The target is a protein from Micrococcaceae that contains an AbiEi family antitoxin domain, of the kind found in type IV toxin-antitoxin systems. The sequence used here may be just one domain of it.

Target sequence: MKVDTALALVDHRWPRQVVASTSDLAAAGLDSRVLTAAVQSGAVFRLRRGAYVRSSYWNTLTPCTAM

The binder is an 82-residue helical minibinder, starting as: SLRRRLRAIRAILRNLVEDFDPDSEREARRAARRLEPKLPESMRREFREVVSELIAFAKRDPSRSEKRRFVREQIARLRRAA

Folding the sequences together gives this model.
């Protein structure tokens, strides 16, 4: 699968959940081929086996400081 | 930003308890370790305790309603710790 196609699918089909399970993503049409390409390109961050988050969201959570 | 961080915590706790794999306790702890640096320092010790309790809770095969109540209670606990 081409990376551009995978990224477009992630962008258009990510479910309501901020953190999505493999089954949540499969139900949205984001199968393992799409997820593999998206993780390898850095568009999706894998928190653990079976739990994914969009990197655009994850990267907005900077390390918390006293401020 | 606390509000946004609590939403991320809730999403992760819900995912961990609803999609728990008993052979994957290490994976649940991995996800928690990745989230911890994004939390207020004042909350981190309490968060680590919440994670340990979640894993023990999930291993007892709780009902769907018990899972929802557990997550709700832990979010309230963490909000108080912040």
């Amino acid at each position: 699968m081409k990376v551009d196609t995978a990224l477009a699918l992630v962008d258009h089909r990510w479910p309501r959940q901020v953190v999505a399970s493999t089954s949540d993503l499969a139900a949205a049409g984001l199968d393992s081929r799409v997820l593999t390409a998206a993780v390898q390109s850095g568009a999706v961050f894998r928190l653990r086996r079976g739990a994914y988050v969009r990197s655009s969201y994850w990267n907005t959570l900077t390390p918390c400081t006293a401020m | 930003s606390l509000r946004r961080r609590l939403r991320a915590i809730r999403a992760i706790l819900r995912n961990l308890v609803e999609d728990f794999d008993p052979d994957s306790e290490r994976e649940a702890r991995r996800a928690a370790r990745r989230l911890e640096p994004k939390l207020p320092e004042s909350m981190r010790r309490e968060f680590r305790e919440v994670v340990s309790e979640l894993i023990a809770f999930a291993k007892r095969d709780p009902s769907r309603s018990e899972k929802r109540r557990f997550v709700r209670e832990q979010i309230a606990r963490l909000r108080r710790a912040a």

The site on the target includes a strand carrying F45, R46, L47 and R48, followed by R49 in a loop. It also takes in V19, the helical Y57 and W58, and the loop from L61 to C64, so it offers both hydrophobic surface and positive charge. The binder meets it mainly with helices 1 and 2.

Nothing here is measured: the structures are computed, and every effect on binding is a model's judgment of the interface. Each round mutates the binder and compares the result with the baseline, the best design so far. Residues belong to the binder unless identified as the target's.

What does E27→N do in helix 2? Predicted affinity is about the same, and the baseline stays. E27 lies against target R48 and R49 and hydrogen-bonds to the latter's backbone, whereas asparagine keeps only the contact with target R48. The binder also repositions, bringing R5 and A8 against target W58, which may offset the loss.

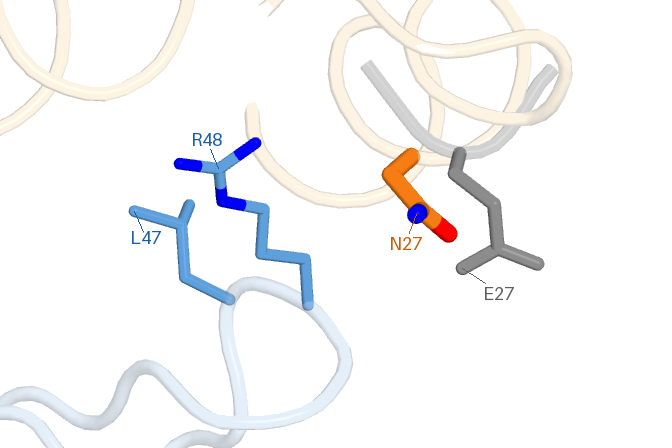
E27→N near target L47 and R48, with the old binder overlaid on the new pose, the old side chain gray, the new one orange and target residues blue. The close-ups each come from a single predicted structure, whose polar contacts are dashed; the text follows the consensus of the predictions, so the two can differ.

How does the pair L16→T/R30→K fare? The design is less likely to bind, by the model, and neither mutation is kept. In the baseline, L16 in helix 1 rests against target R48, while R30 in helix 2 only grazes target L47. The variant cannot be placed reliably on the target, so its contacts are unknown, and neither mutation can be blamed alone.

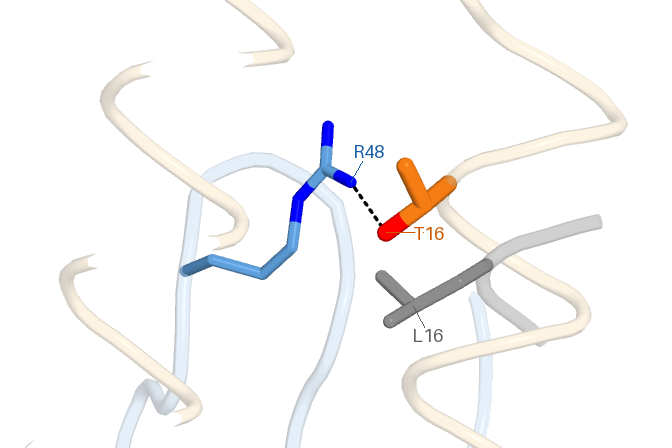
L16→T beside target R48.

What follows from R5→M/D19→N? Predicted affinity is higher, and both mutations enter the baseline. In helix 1, methionine preserves the contact with target L61 but gives up arginine's hydrogen bond to the backbone of target T62. A8 now also reaches target L61. Loop position 19 stays peripheral, brushing target R48 and G50 before, and target S21 and R48 after. A nonpolar side chain may suit the target leucine, though the credit belongs to the pair.

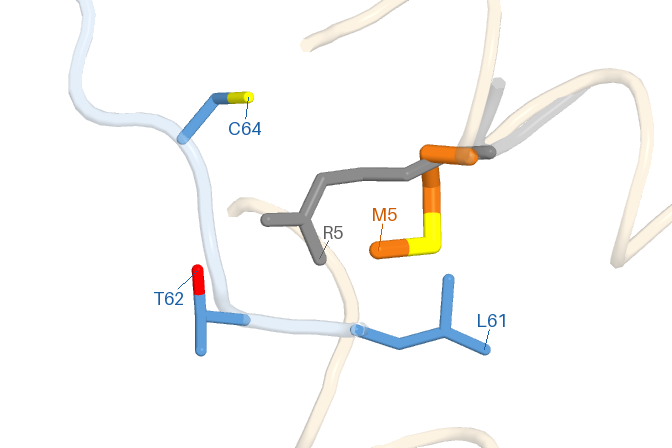
R5→M with target L61, T62 and C64.

Does S24→N in helix 2 change anything? By the model, binding is about as likely as before, so serine stays. It has no lasting contact with the target, and asparagine only skims target R49, apparently too lightly to matter.

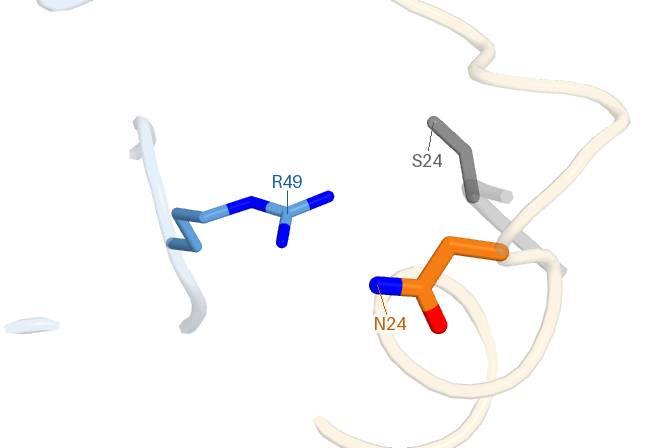
S24→N near target R49.

What happens with L16→Q? Predicted affinity holds level, and leucine remains. Glutamine still lies against target R48 and adds a hydrogen bond to it, so this position need not be strictly hydrophobic. Elsewhere, A8 loses target Y57 and L61 while the backbone of R4 gains a hydrogen bond to target Y57. The gains and losses may cancel.

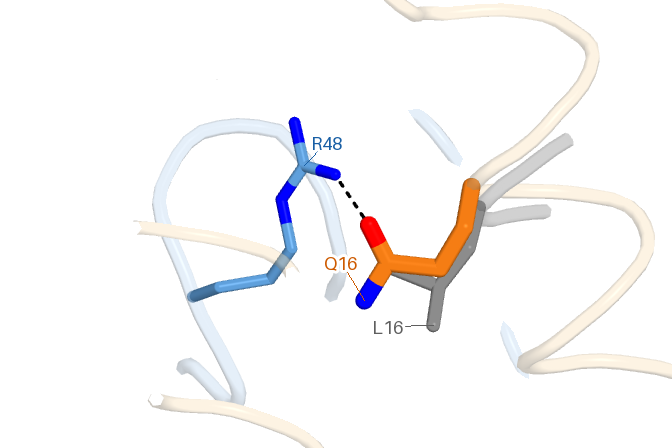
L16→Q beside target R48.

How does S24→Y compare with the baseline? It is more likely to bind, by the model, and is carried forward. Tyrosine settles against target R49, which serine does not engage, and A31 regains a contact with target L47. Since asparagine made no difference here, the likely advantage is the ring's reach and broad face, a good partner for arginine.

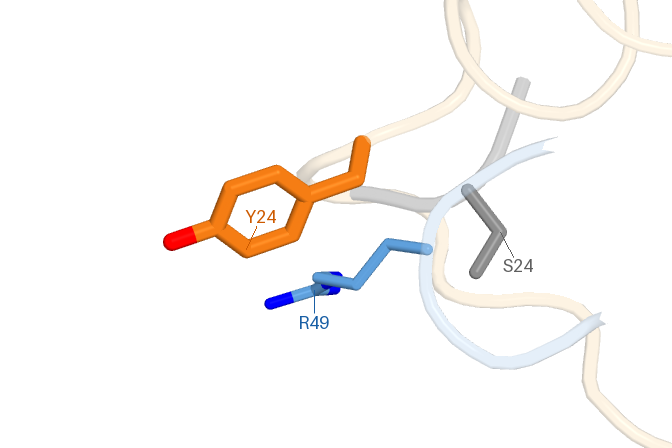
S24→Y near target R49.

What is the effect of K67→I in helix 4? Predicted affinity is lower, so lysine stays. Neither side chain makes a persistent contact with the target. R4 gains a contact with target Y57 and E27 loses its hydrogen bond to the backbone of target R49, but the contacts do not explain how position 67 brings this about.

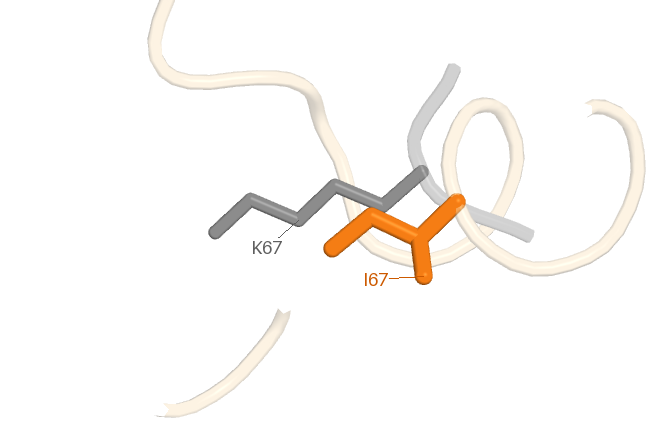
K67→I, with no target residue close enough to draw.

What about A11→K in helix 1? The model makes this variant less likely to bind, and it is set aside. Alanine sits against target V19, whereas lysine meets target V18 and the binder moves. A8 trades target Y57 and L61 for target V18 and W58, and L16 leaves target R48. A long, charged side chain probably fits this nonpolar spot poorly.

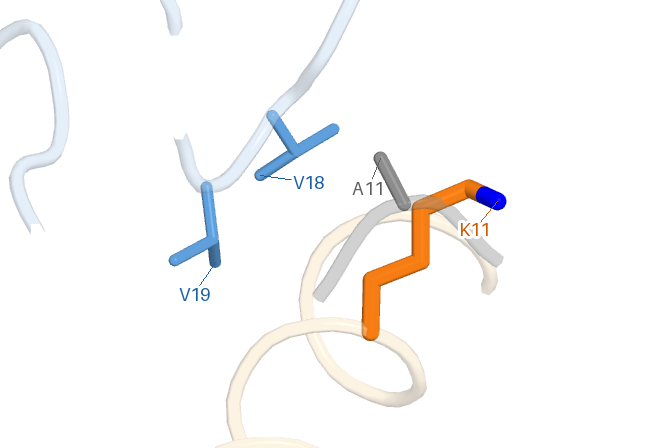
A11→K with target V18 and V19.

Where does R14→M, also in helix 1, lead? Predicted affinity is much higher, and this becomes the baseline. Neither residue holds a contact with the target, so the effect appears indirect. The backbone of N19 gains a hydrogen bond to target R48, and D21 forms a salt bridge with the same arginine. Against that, N15 loses its hydrogen bond to target R48, Y24 leaves target R49, and positively charged R26 comes near target R49. Removing a positive charge may help the binder's loop settle against this basic patch.

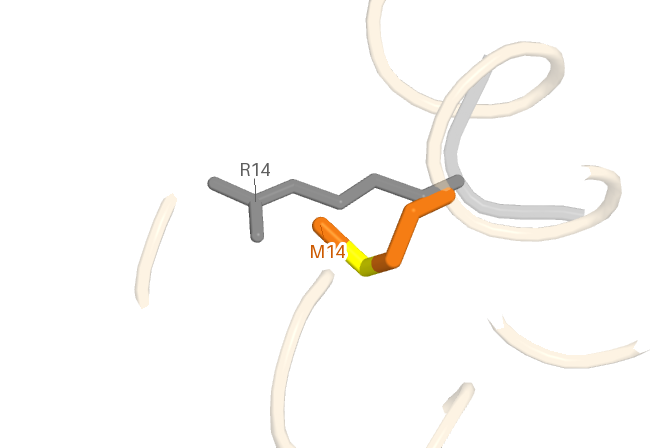
R14→M, with no target residue near enough to show.

What comes of N15→D/A32→R? The design is far less likely to bind, by the model, and both mutations are dropped. In helix 1, aspartate keeps asparagine's contact with target V19 and adds a salt bridge to target R48. Position 32 in helix 2 stays off the interface. However, L16 and the N19 backbone lose their hold on target R48, and A8 loses target Y57. The new bridge may displace more useful interactions, but the two mutations' effects cannot be separated.

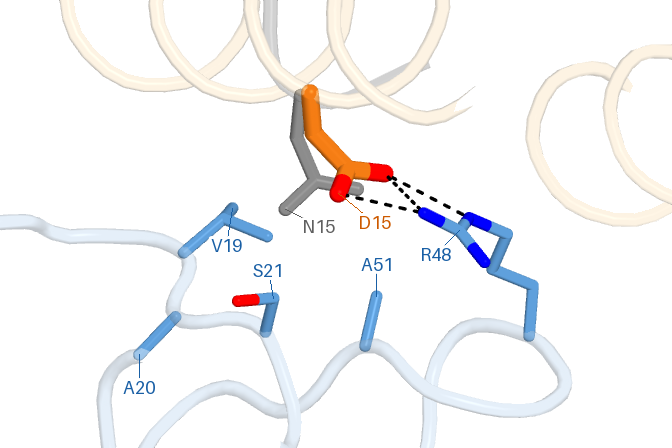
N15→D among target V19, A20, S21, R48 and A51.

How does the design respond to D21→T in the loop? Predicted affinity is far lower, and aspartate is retained. D21 forms salt bridges with target R48 and R49, while neutral threonine finds no stable partner. The binder changes position, and A11 and L16 lose their contacts. New hydrogen bonds from N15 and N19 to target R48 seem a poor substitute for the charge pairing.

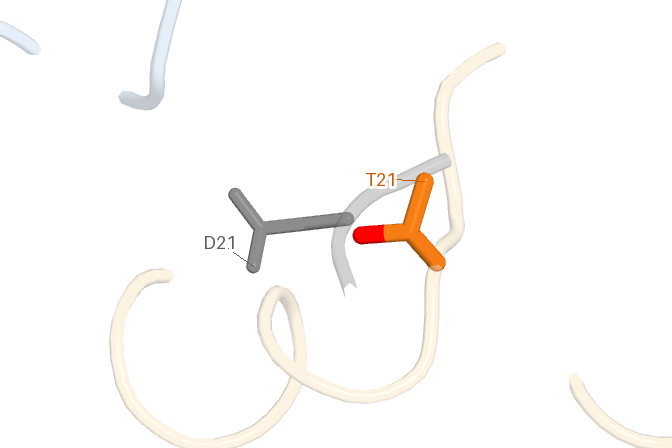
D21→T, with the old binder overlaid on the new pose and no target residue close enough to draw.

And D23→E, in the same loop? By the model, binding becomes much less likely, so the baseline stands. Aspartate just brushes target R49, and glutamate has no consistent contact. Although N15 and Y24 recover earlier interactions, target R48 loses its bonds to D21 and the N19 backbone. With the charge unchanged, the longer side chain may be altering the loop's shape.

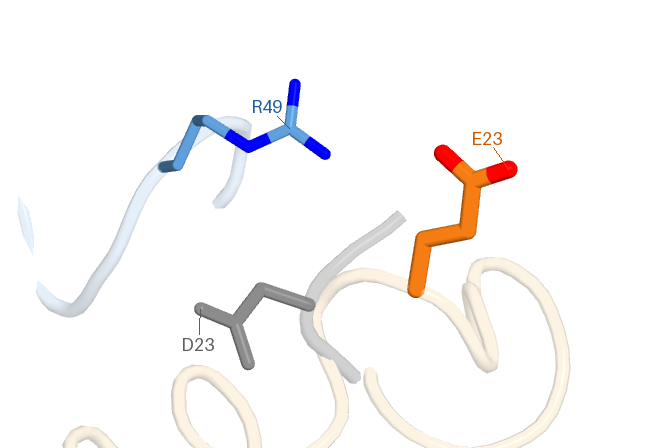
D23→E near target R49.

What does A28→I bring to helix 2? Predicted affinity is essentially unchanged, and alanine stays. Alanine only grazes target R48, and isoleucine has no regular partner. The binder slides, with R4 hydrogen-bonding to target S56 instead of target T60, and A11 moving from target V19 to target V18. These look like roughly even trades.

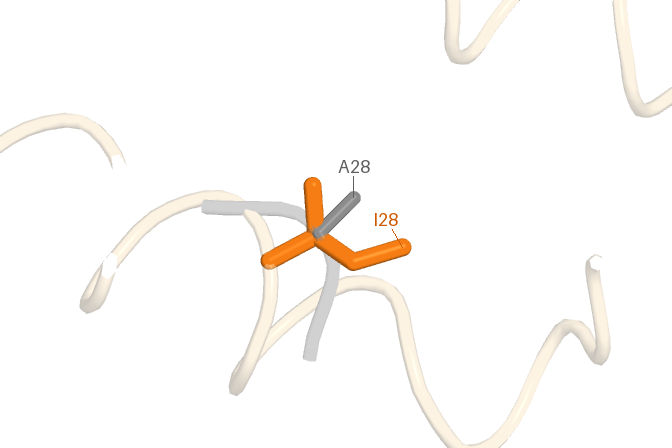
A28→I, with the old binder superimposed on the new pose and no target residue near enough to show.

How does R34→K in helix 2 turn out? It is much less likely to bind, by the model, and is not adopted. Like arginine, lysine lies against target F45 and L47 and hydrogen-bonds to the backbone of target R46 and L47, so the local contacts do not explain the drop. Elsewhere, the N19 backbone loses its bond to target R48. Arginine's flat, branched end may offer a geometry that lysine cannot match.

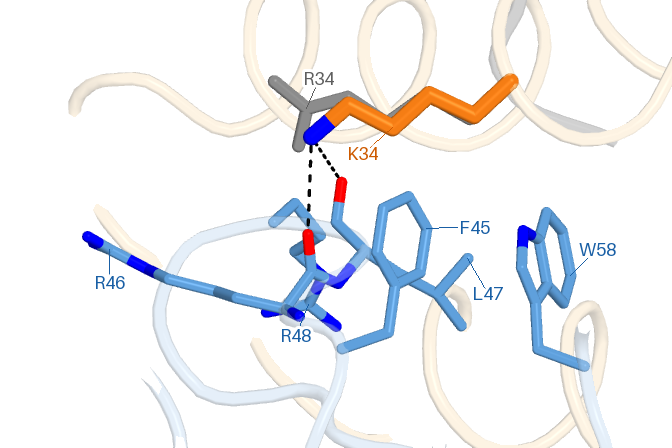
R34→K with target F45, R46, L47, R48 and W58.

What is the result of P22→E in the loop? Predicted affinity falls steeply, so proline remains. Proline makes only glancing contact with target R49, and glutamate makes none that lasts. D23 gains a salt bridge to target R49, but D21 and the N19 backbone lose their bonds to target R48. Proline's rigidity probably helps position these neighbors.

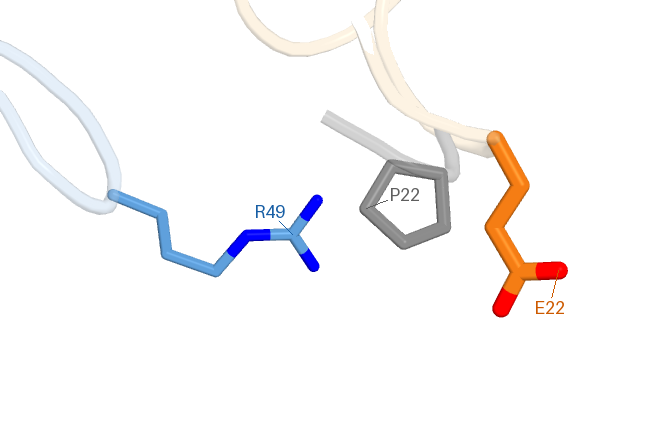
P22→E near target R49.

What happens when helix 2 carries A31→I? The model rates binding as far less likely, and alanine is kept. Both side chains sit against target L47 and R48. With isoleucine, though, R34 no longer nestles against target L47, nor E27 against target R49. The extra bulk may prop these neighbors away from the target.

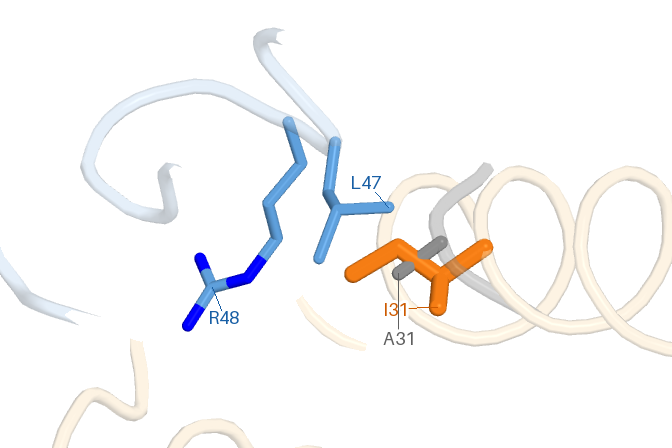
A31→I beside target L47 and R48.

How does L35→E, one turn along the helix, fare? Predicted affinity is much lower, and leucine stays. L35 lies against target W58, while the variant has no dependable placement from which to read contacts. The likely cost is putting a charge where a hydrophobic side chain covered the tryptophan.

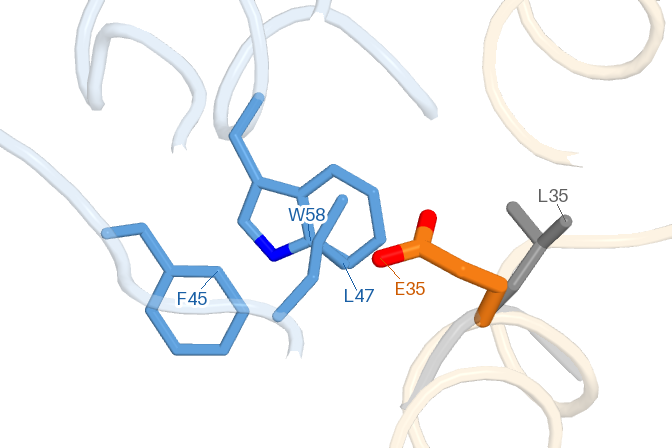
L35→E with target F45, L47 and W58, the variant overlaid on the earlier design's pose.

What does A31→E do? The variant is far less likely to bind, by the model, and the baseline holds. Glutamate keeps alanine's contacts with target L47 and R48 and adds a salt bridge to the latter. Meanwhile D21 loses its bridges to target R48 and R49, and the N19 backbone bond disappears. Taken with the isoleucine result, this suggests that position 31 has little room, whatever the chemistry.

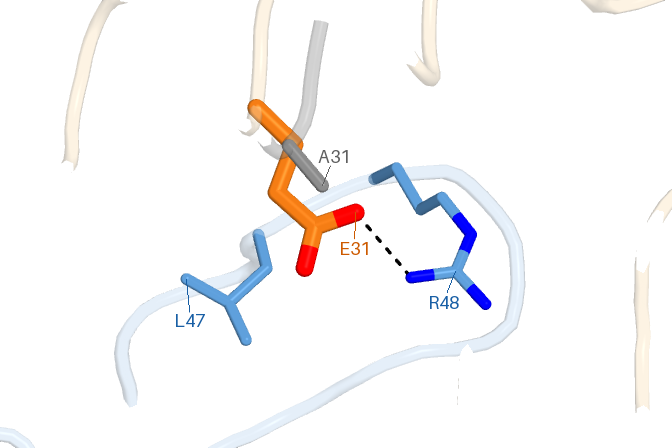
A31→E beside target L47 and R48.

The best design overall carries R5→M/R14→M/D19→N/S24→Y. Its predicted affinity is far higher than that of the starting design, and its interface is modelled with confidence.

Final sequence: SLRRMLRAIRAILMNLVENFDPDYEREARRAARRLEPKLPESMRREFREVVSELIAFAKRDPSRSEKRRFVREQIARLRRAA

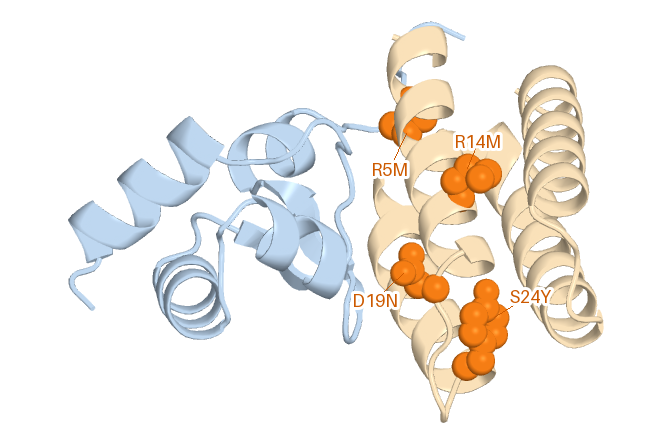
The whole final complex, with the target pale blue, the binder pale orange and side chains that differ from the start as orange spheres.

Against this target, the predictions favor a binder whose loop presents an acidic side chain, D21, to target R48 and R49, with the N19 backbone also bonding to target R48. P22 and D23 appear to support that arrangement, and methionine is favored over arginine at position 14, seemingly through an indirect effect. Tyrosine is favored at position 24 when introduced, although its contact does not persist in the best design.

On the helices, the predictions favor small alanines at position 11 against target V19 and position 31 against target L47 and R48, arginine at 34 along the target strand, and a hydrophobic leucine at 35 against target W58. A8, I12 and K38 complete the cover of the target's hydrophobic surface, though none is varied here. Positions 16, 27 and 28 tolerate glutamine, asparagine and isoleucine, respectively.

The predictions disfavor bulk at position 31, lysine at 11 or 34, glutamate at 35 and, away from the interface, isoleucine at 67. They also argue against adding acidic residues simply because the target is basic: the variants that gain a new salt bridge while disturbing the loop's hold on target R48 all have much lower predicted affinity.